The target was a DUF222 domain-containing protein from an Actinomycetes bacterium, possibly just one domain of it. The binding site was largely helical, with small and hydrophobic side chains set among charged ones.

Target sequence: MRFASSRSSRSRLVDLVAALDEDDAPAAATWRLVSEAAAKLGLPRPSYPHVRRLVIAERHRRRLRRARNEILEEAASTLAAGRVPGFDYTLGRLLDAEAALAAEEAGVSETQGALRG

The starting binder was a nanobody: QVQLQESGGGLVQAGGSLRLSCAASGRTSSIIRMGWFRQAPGTEREFVAAIIIFFGITYYADSVKGRFTISIDKAKNTVYLQMNSLKPEDTAVYYCAAKAQIGYRGYTYYWGQGTQVTVSS

Predicted structure:
């Protein structure tokens, strides 16, 4: 079954969550804001479980990116102080963070496909 | 990087109007949301209004609904806050804020320096 607008509807919901979600707010707050936007756009109100899954995924990706950046900053700070980071330890942590980010990007594509309303 | 420059603040009598502007420069295509916050002395910074750039959807704090209007001129990368029926309680420093996408699903926030709005009785 092909519905011409299904892909752009998925993109719009994901884009709204990205624009509206804040780490320090409950997912219900994001759901209310996204629901208000959907109403203004003439779209069906998204369910709370649907929005909550997107929020969880979005915040998880942000955590992974922050963790990778912290590893990079730690290594840079160690080098600036004239010390050598533990090569295998630091590289292993970075490779794990990059693999986790890649898996999340693949999962986002599957989630967008599964969120057909 | 993104730079934000506010303008349009000043002194106005209660019941009057002001229009604030926030001009964005730099990597403005990364901006997904712009808005306004305000802070009066001795208080926490509070949300005033926001606009989602791509969709044009606007949000307002309850205290300003019906009196303030946020809008955008995408060609000028400028967001406006039209403030009508001003009250002394609206006196504050108004800050422009932008949420920008950095890389895949990373986000950062930019703030202007603020512009003073003073509403006299």
């Amino acid at each position: 079954m092909r519905f011409a607008s299904s892909r752009s509807s998925r993109s719009r919901l994901v884009d709204l969550v990205a624009a509206l979600d804040e780490d320090d707010a409950p997912a219900a707050a994001t759901w209310r804001l996204v629901s208000e936007a959907a109403a203004k756009l003439g779209l069906p109100r998204p369910s709370y479980p649907h929005v909550r899954r997107l929020v969880i995924a979005e915040r998880h990706r942000r955590r992974l990116r922050r963790a990778r950046n912290e590893i990079l900053e730690e290594a840079a700070s160690t080098l600036a102080a004239g010390r050598v980071p533990g090569f295998d330890y630091t590289l292993g942590r970075l490779l794990d963070a990059e693999a986790a980010l890649a898996a999340e990007e693949a999962g986002v594509s599957e989630t967008q496909g599964a969120l057909r309303g | 990087q993104v730079q934000l420059q506010e303008s349009g603040g000043g002194l106005v009598q209660a019941g009057g109007s002001l229009r604030l502007s926030c001009a964005a420069s730099g990597r403005t295509s990364s901006i997904i949301r712009m808005g306004w916050f305000r802070q009066a002395p001795g208080t926490e910074r509070e949300f005033v209004a926001a606009i989602i750039i791509f969709f044009g959807i606007t949000y307002y704090a309850d205290s300003v609904k019906g009196r303030f209007t946020i809008s955008i001129d995408k060609a000028k990368n400028t967001v406006y806050l039209q403030m009508n029926s001003l009250k002394p309680e609206d006196t504050a420093v108004y800050y422009c804020a932008a949420k920008a996408q950095i890389g895949y699903r990373g986000y950062t926030y930019y703030w202007g320096q603020g512009t003073q709005v003073t509403v006299s009785s």

Residues were numbered sequentially along each chain, not by an antibody scheme. All structures and outcomes were computer predictions, with binding judged by a model's score for the interface. Each mutant was compared with the parent, the best design up to then. Mutations always refer to the nanobody.

## Mutant 1: R33H

In CDR1, R33 formed a salt bridge with target E22 and a hydrogen bond to the backbone of target A19. The mutant ranked far worse and was dropped. It could not be placed reliably, perhaps because histidine, shorter and mostly neutral, could not maintain the salt bridge.

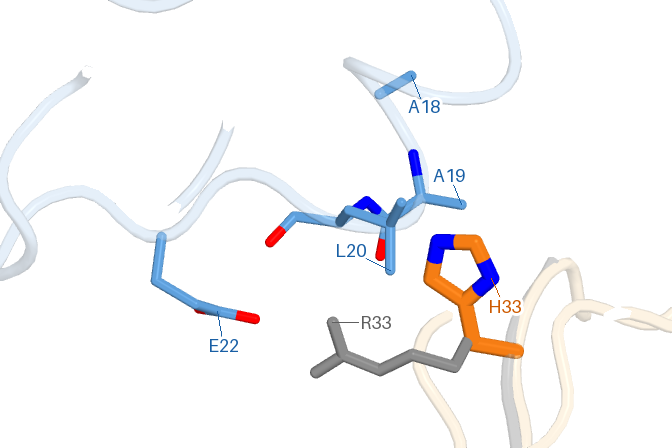
R33H overlaid on the parent's pose near target A19 and E22, with the old side chain gray, the new one orange and target residues blue. In every panel, a dashed line is a polar contact in that particular model; only those that persist from model to model count as bonds in the text.

## Mutant 2: Y104G+R105H

In CDR3, Y104 packed against target E105, and R105 against target R61. The pair was predicted to improve binding and became the parent. G104 only grazed target R65, while H105 kept the packing on R61 and added a hydrogen bond to it. Removing a positive charge beside an arginine may have helped, though the mutations were not tested separately.

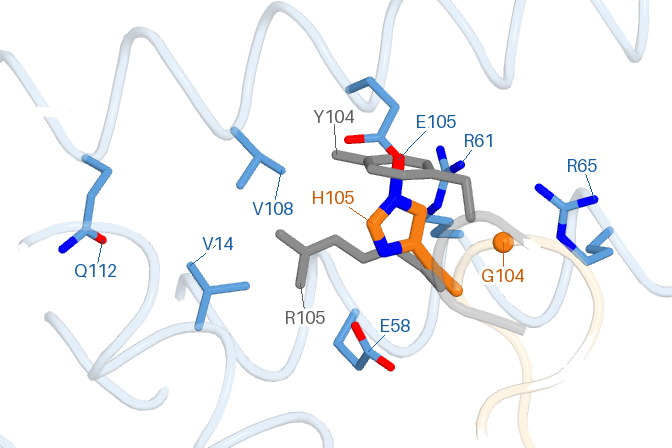
Y104G+R105H with target R61, R65 and E105.

## Mutant 3: T58W+Y107D

The backbone of T58 in CDR2 hydrogen-bonded to target K40. Y107 in CDR3 lay against target R62 and hydrogen-bonded to target E22 and the D23 backbone. This mutant was inferior by the score. W58 kept the backbone bond. D107 formed a salt bridge with R62, but lost the tyrosine's hydrogen bonds and sat near target E58, whose like charge may have offset the gain.

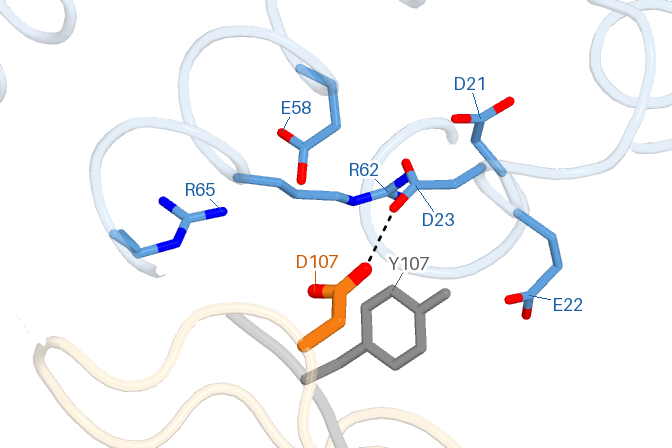
Y107D among target E22, D23, E58 and R62.

## Mutant 4: F55L

F55 in CDR2 rested on target R12, D15, L16 and L41. With leucine, predicted binding was essentially unchanged, so the parent stayed. L55 retained only the L16 contact, but neighboring binder residue F54 now packed on target D15 and L16, possibly compensating.

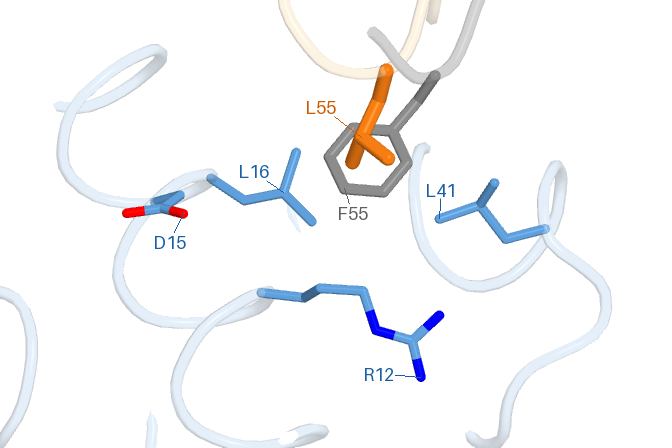
F55L beside target R12, D15, L16 and L41.

## Mutant 5: F55Y+K99L

Here the change at F55 was paired with one in CDR3. K99 hydrogen-bonded to the backbone of target A18, A19 and D21 and formed a salt bridge with E22, despite the like charge of target R62 nearby. The mutant was expected to reduce affinity sharply, and no dependable pose emerged. Leucine could make none of lysine's polar contacts, though tyrosine's added hydroxyl may also have mattered.

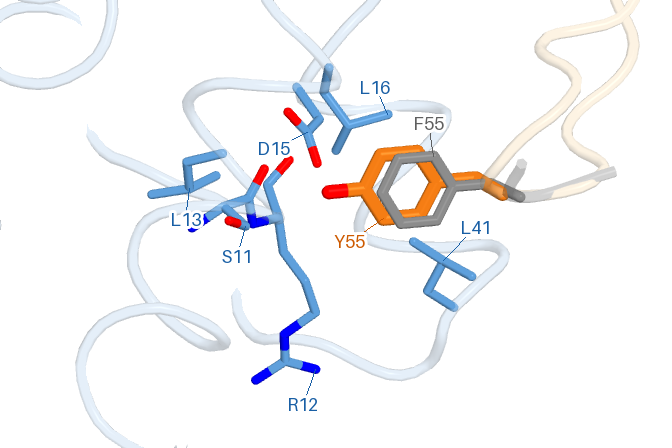
F55Y superimposed on the parent's pose by target R12, D15, L16 and L41.

## Mutant 6: F55S+K99M

The same hydrophobic contact and backbone-binding lysine were changed again. This combination ranked far worse, with its placement uncertain. Serine offered little surface for packing, and methionine had roughly lysine's length without its charge, so either could have been responsible.

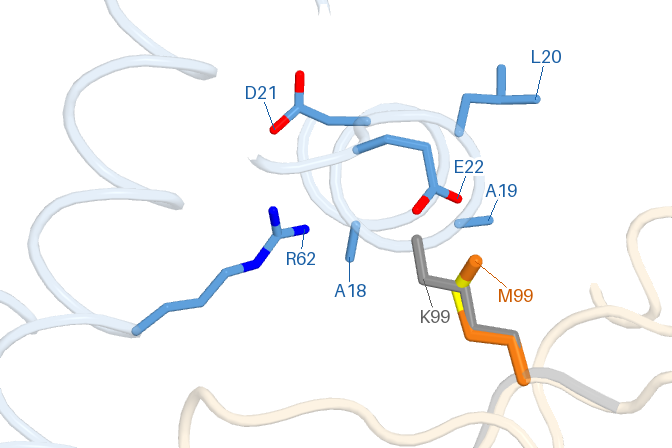
K99M overlaid on the parent's pose near target A18, A19, D21 and E22.

## Mutant 7: K99Y+Y107H

K99 and Y107 both contacted target E22 and the backbone around it. Replacing them was predicted to impair binding, and the model settled on no clear pose. Disturbing two partners of the same acidic loop was a plausible cause.

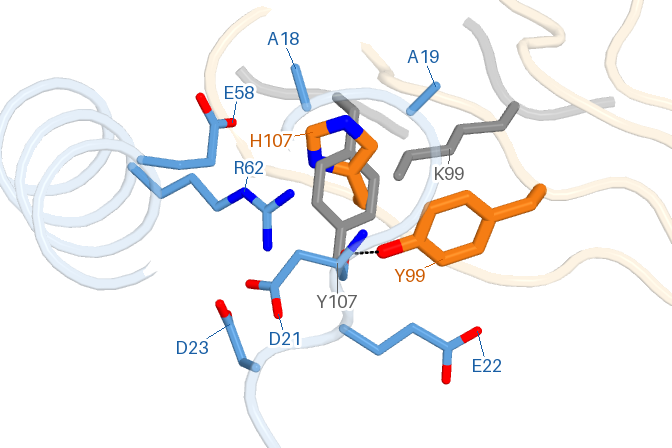
K99Y+Y107H with target D21, E22, D23 and R62.

## Mutant 8: I32V+T58I

I32 in CDR1 packed on target A19, while T58 reached target K40 through its backbone. By the score, the mutant was greatly inferior. Both changes were modest in size, and without a trustworthy pose this mutant could not show which mattered.

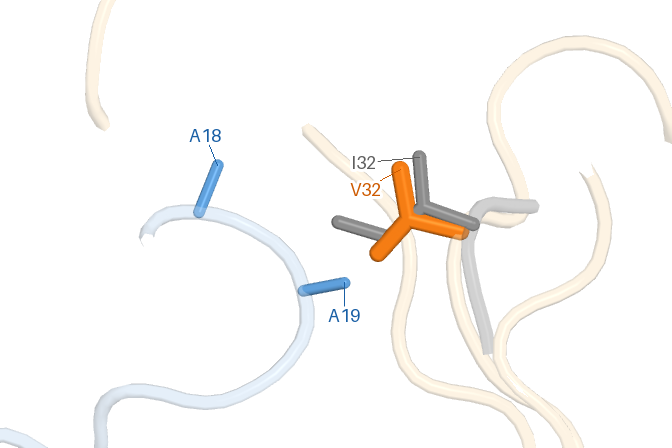
I32V laid onto the parent's pose beside target A18 and A19.

## Mutant 9: I32N+Y59T

I32 covered target A19. Y59 in CDR2 packed against target L20, L33 and E36 and hydrogen-bonded to the L33 backbone. A large drop in affinity was predicted, with no reliable binding geometry. A polar side chain at 32 and a much smaller one at 59 probably both sacrificed hydrophobic packing.

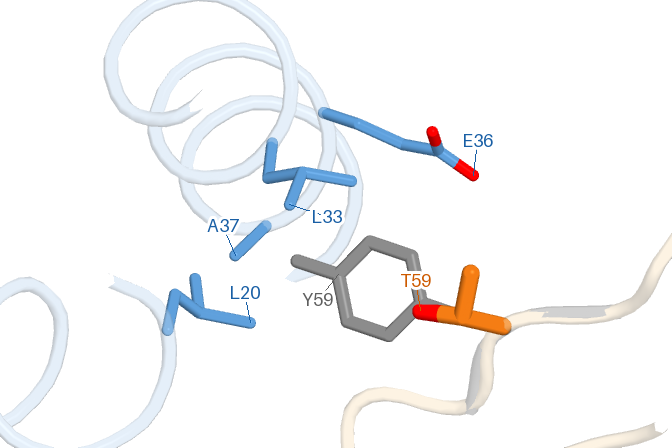
Y59T overlaid on the parent's pose by target L20, L33, E36 and A37.

## Mutant 10: I32V

This time the isoleucine against target A19 was changed alone. The mutant ranked far worse and again lacked a credible pose. Removing one methylene group was therefore enough, suggesting a need for a close fit against the small alanine. I32V could also have accounted for mutant 8.

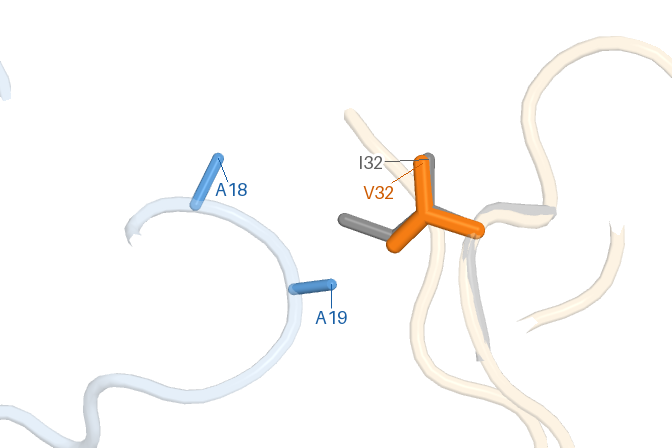
I32V superimposed on the parent's pose near target A18 and A19.

## Mutant 11: Y59F+G103R

Y59 bonded through its hydroxyl to the target L33 backbone, and the backbone of G103 in CDR3 bonded to target R65. The mutations were expected to reduce affinity. F59 kept its packing and added target A37, but lost the hydrogen bond, while R103 made no lasting contact. Either lost bond might have explained the decline.

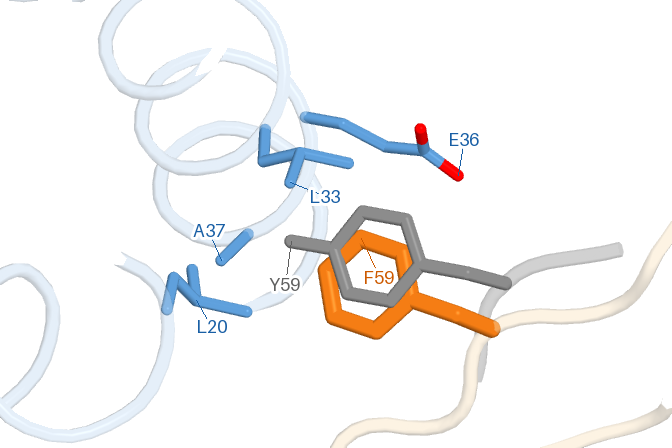
Y59F against target L20, L33, E36 and A37.

## Mutant 12: I57D+Y107H

I57 in CDR2 nestled against target A37, K40 and L41, and Y107 spanned target E22, D23 and R62. Binding was predicted to be severely impaired, and the pose was unresolved. Aspartate probably suited this largely nonpolar surface poorly, even with a lysine nearby, but its effect was not separated from that of Y107H.

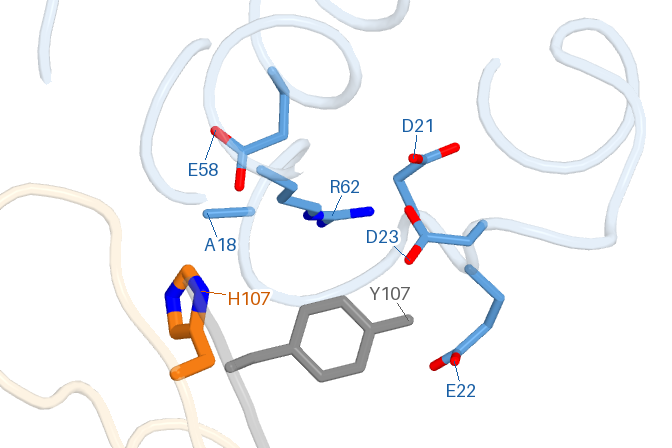
Y107H laid onto the parent's pose among target E22, D23 and R62.

## Mutant 13: F55Q+Y107W

F55 covered the patch around target L16 and L41, while Y107 hydrogen-bonded at target E22 and D23. The result was inferior by the score, with no convincing placement. Glutamine's polarity or tryptophan's bulk and missing hydroxyl could have been the cause.

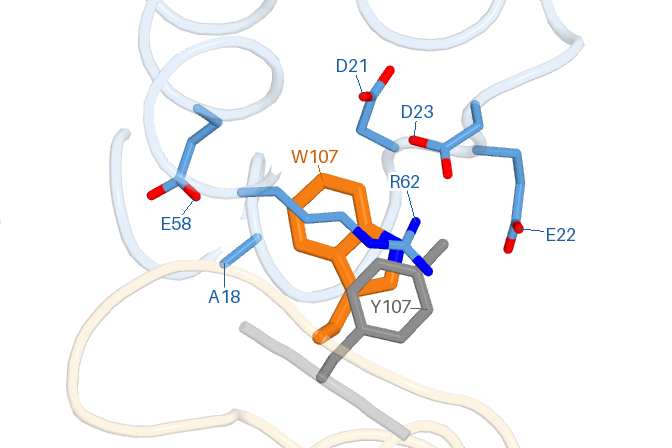
Y107W with target E22, D23, E58 and R62.

## Mutant 14: G106E

G106 in CDR3 only brushed target R62 and R65. Glutamate was expected to enhance affinity, and this mutant became the parent. E106 packed on R65 and hydrogen-bonded to target N69. Binder H105 gained a hydrogen bond to target E58, while K99 lost its bond to the target A19 backbone. An acidic side chain plausibly suited this arginine-rich helix, adding contacts where glycine had offered almost none.

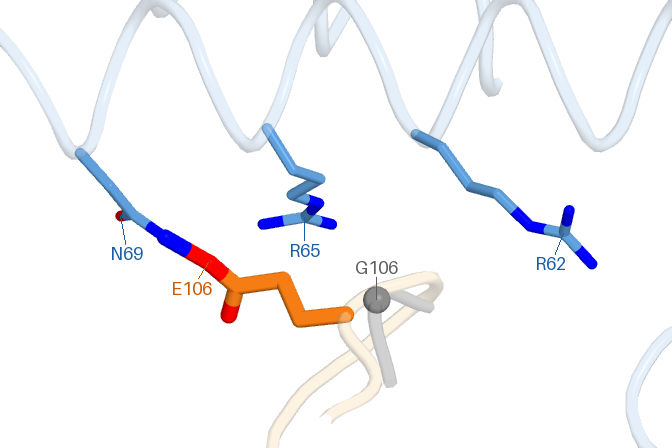
G106E beside target R62, R65 and N69.

## Mutant 15: I32L+F55L

I32 still sat on target A19, and F55 on target R12, D15, L16 and L41. The double mutant ranked far worse. The pose shifted: L32 still touched A19, but L55 moved to target A37, K40 and L41, and binder I52, I57 and T58 each lost a contact. Since F55L had been neutral in an earlier parent, leucine's different branching at 32 was the likelier cause, though it was not tested alone.

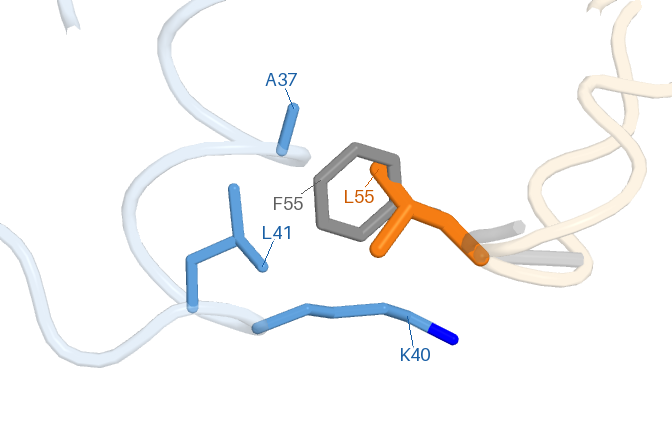
F55L by target A37, K40 and L41, with the old binder laid onto the new pose.

## Mutant 16: R33K+T58I

R33 engaged target E22 and the A19 backbone, and the T58 backbone bonded to target K40. This mutant was superior by the score, and both mutations were kept. K33 preserved the salt bridge but not the backbone bond, and I58 had no persistent contact. The pose shifted, with binder F55 leaving target R12 and D15 for F3, A37 and K40. That repacking may have helped, but neither mutation could be credited alone.

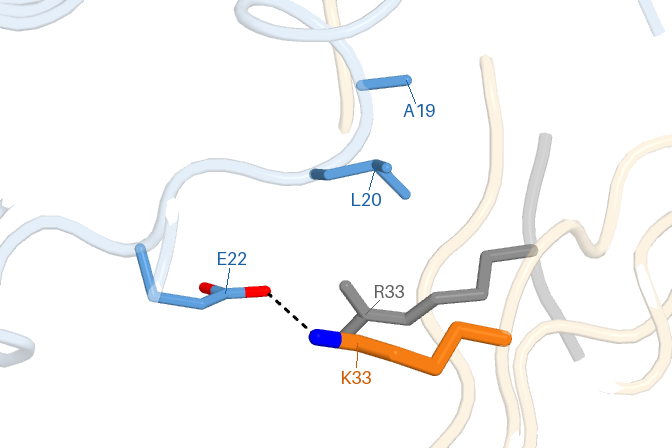
R33K near target A19, L20 and E22.

## The resulting design

Mutant 16 was the best overall, carrying R33K+T58I+Y104G+R105H+G106E. It ranked far better than the start, although its predicted interface was only moderately confident.

Final sequence: QVQLQESGGGLVQAGGSLRLSCAASGRTSSIIKMGWFRQAPGTEREFVAAIIIFFGIIYYADSVKGRFTISIDKAKNTVYLQMNSLKPEDTAVYYCAAKAQIGGHEYTYYWGQGTQVTVSS

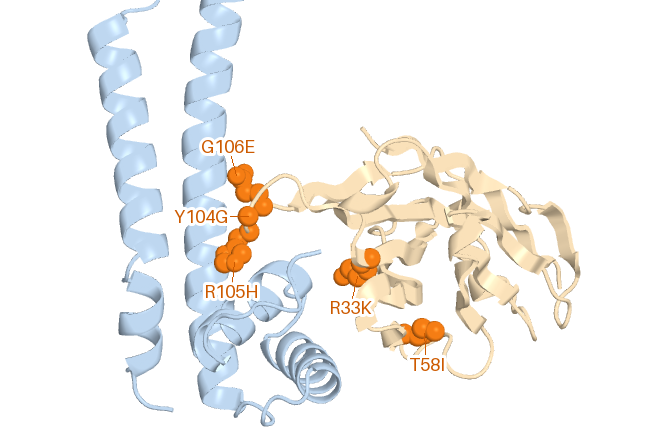
The whole final complex, with the target pale blue, the binder pale orange and side chains that differ from the start shown as orange spheres.

## What this target wanted

The predictions favored isoleucine at binder position 32, against target A19, and long, positively charged side chains at 33 and 99, paired with target E22. K99 also bonded to the neighboring target backbone, and Y109 supplied another contact with E22.

In CDR2, they favored hydrophobic side chains: I52 and Y59 on target L33, and F55 and I57 around target A37 and K40. Leucine was tolerated at 55 as a single change.

In CDR3, they favored glutamate at 106, which in the final model packed on target R65 and formed a salt bridge with R68. G104 and H105, favored as a pair, ended up hydrogen-bonded to target R2 and D15 respectively, while Y107 packed on target A18 and A19.

The clearest changes to avoid were valine at 32 and histidine at 33. Polar replacements at 55 or 57, and any replacement tried for Y59, K99 or Y107, also ranked worse, but only in double mutants, so those cautions were less certain.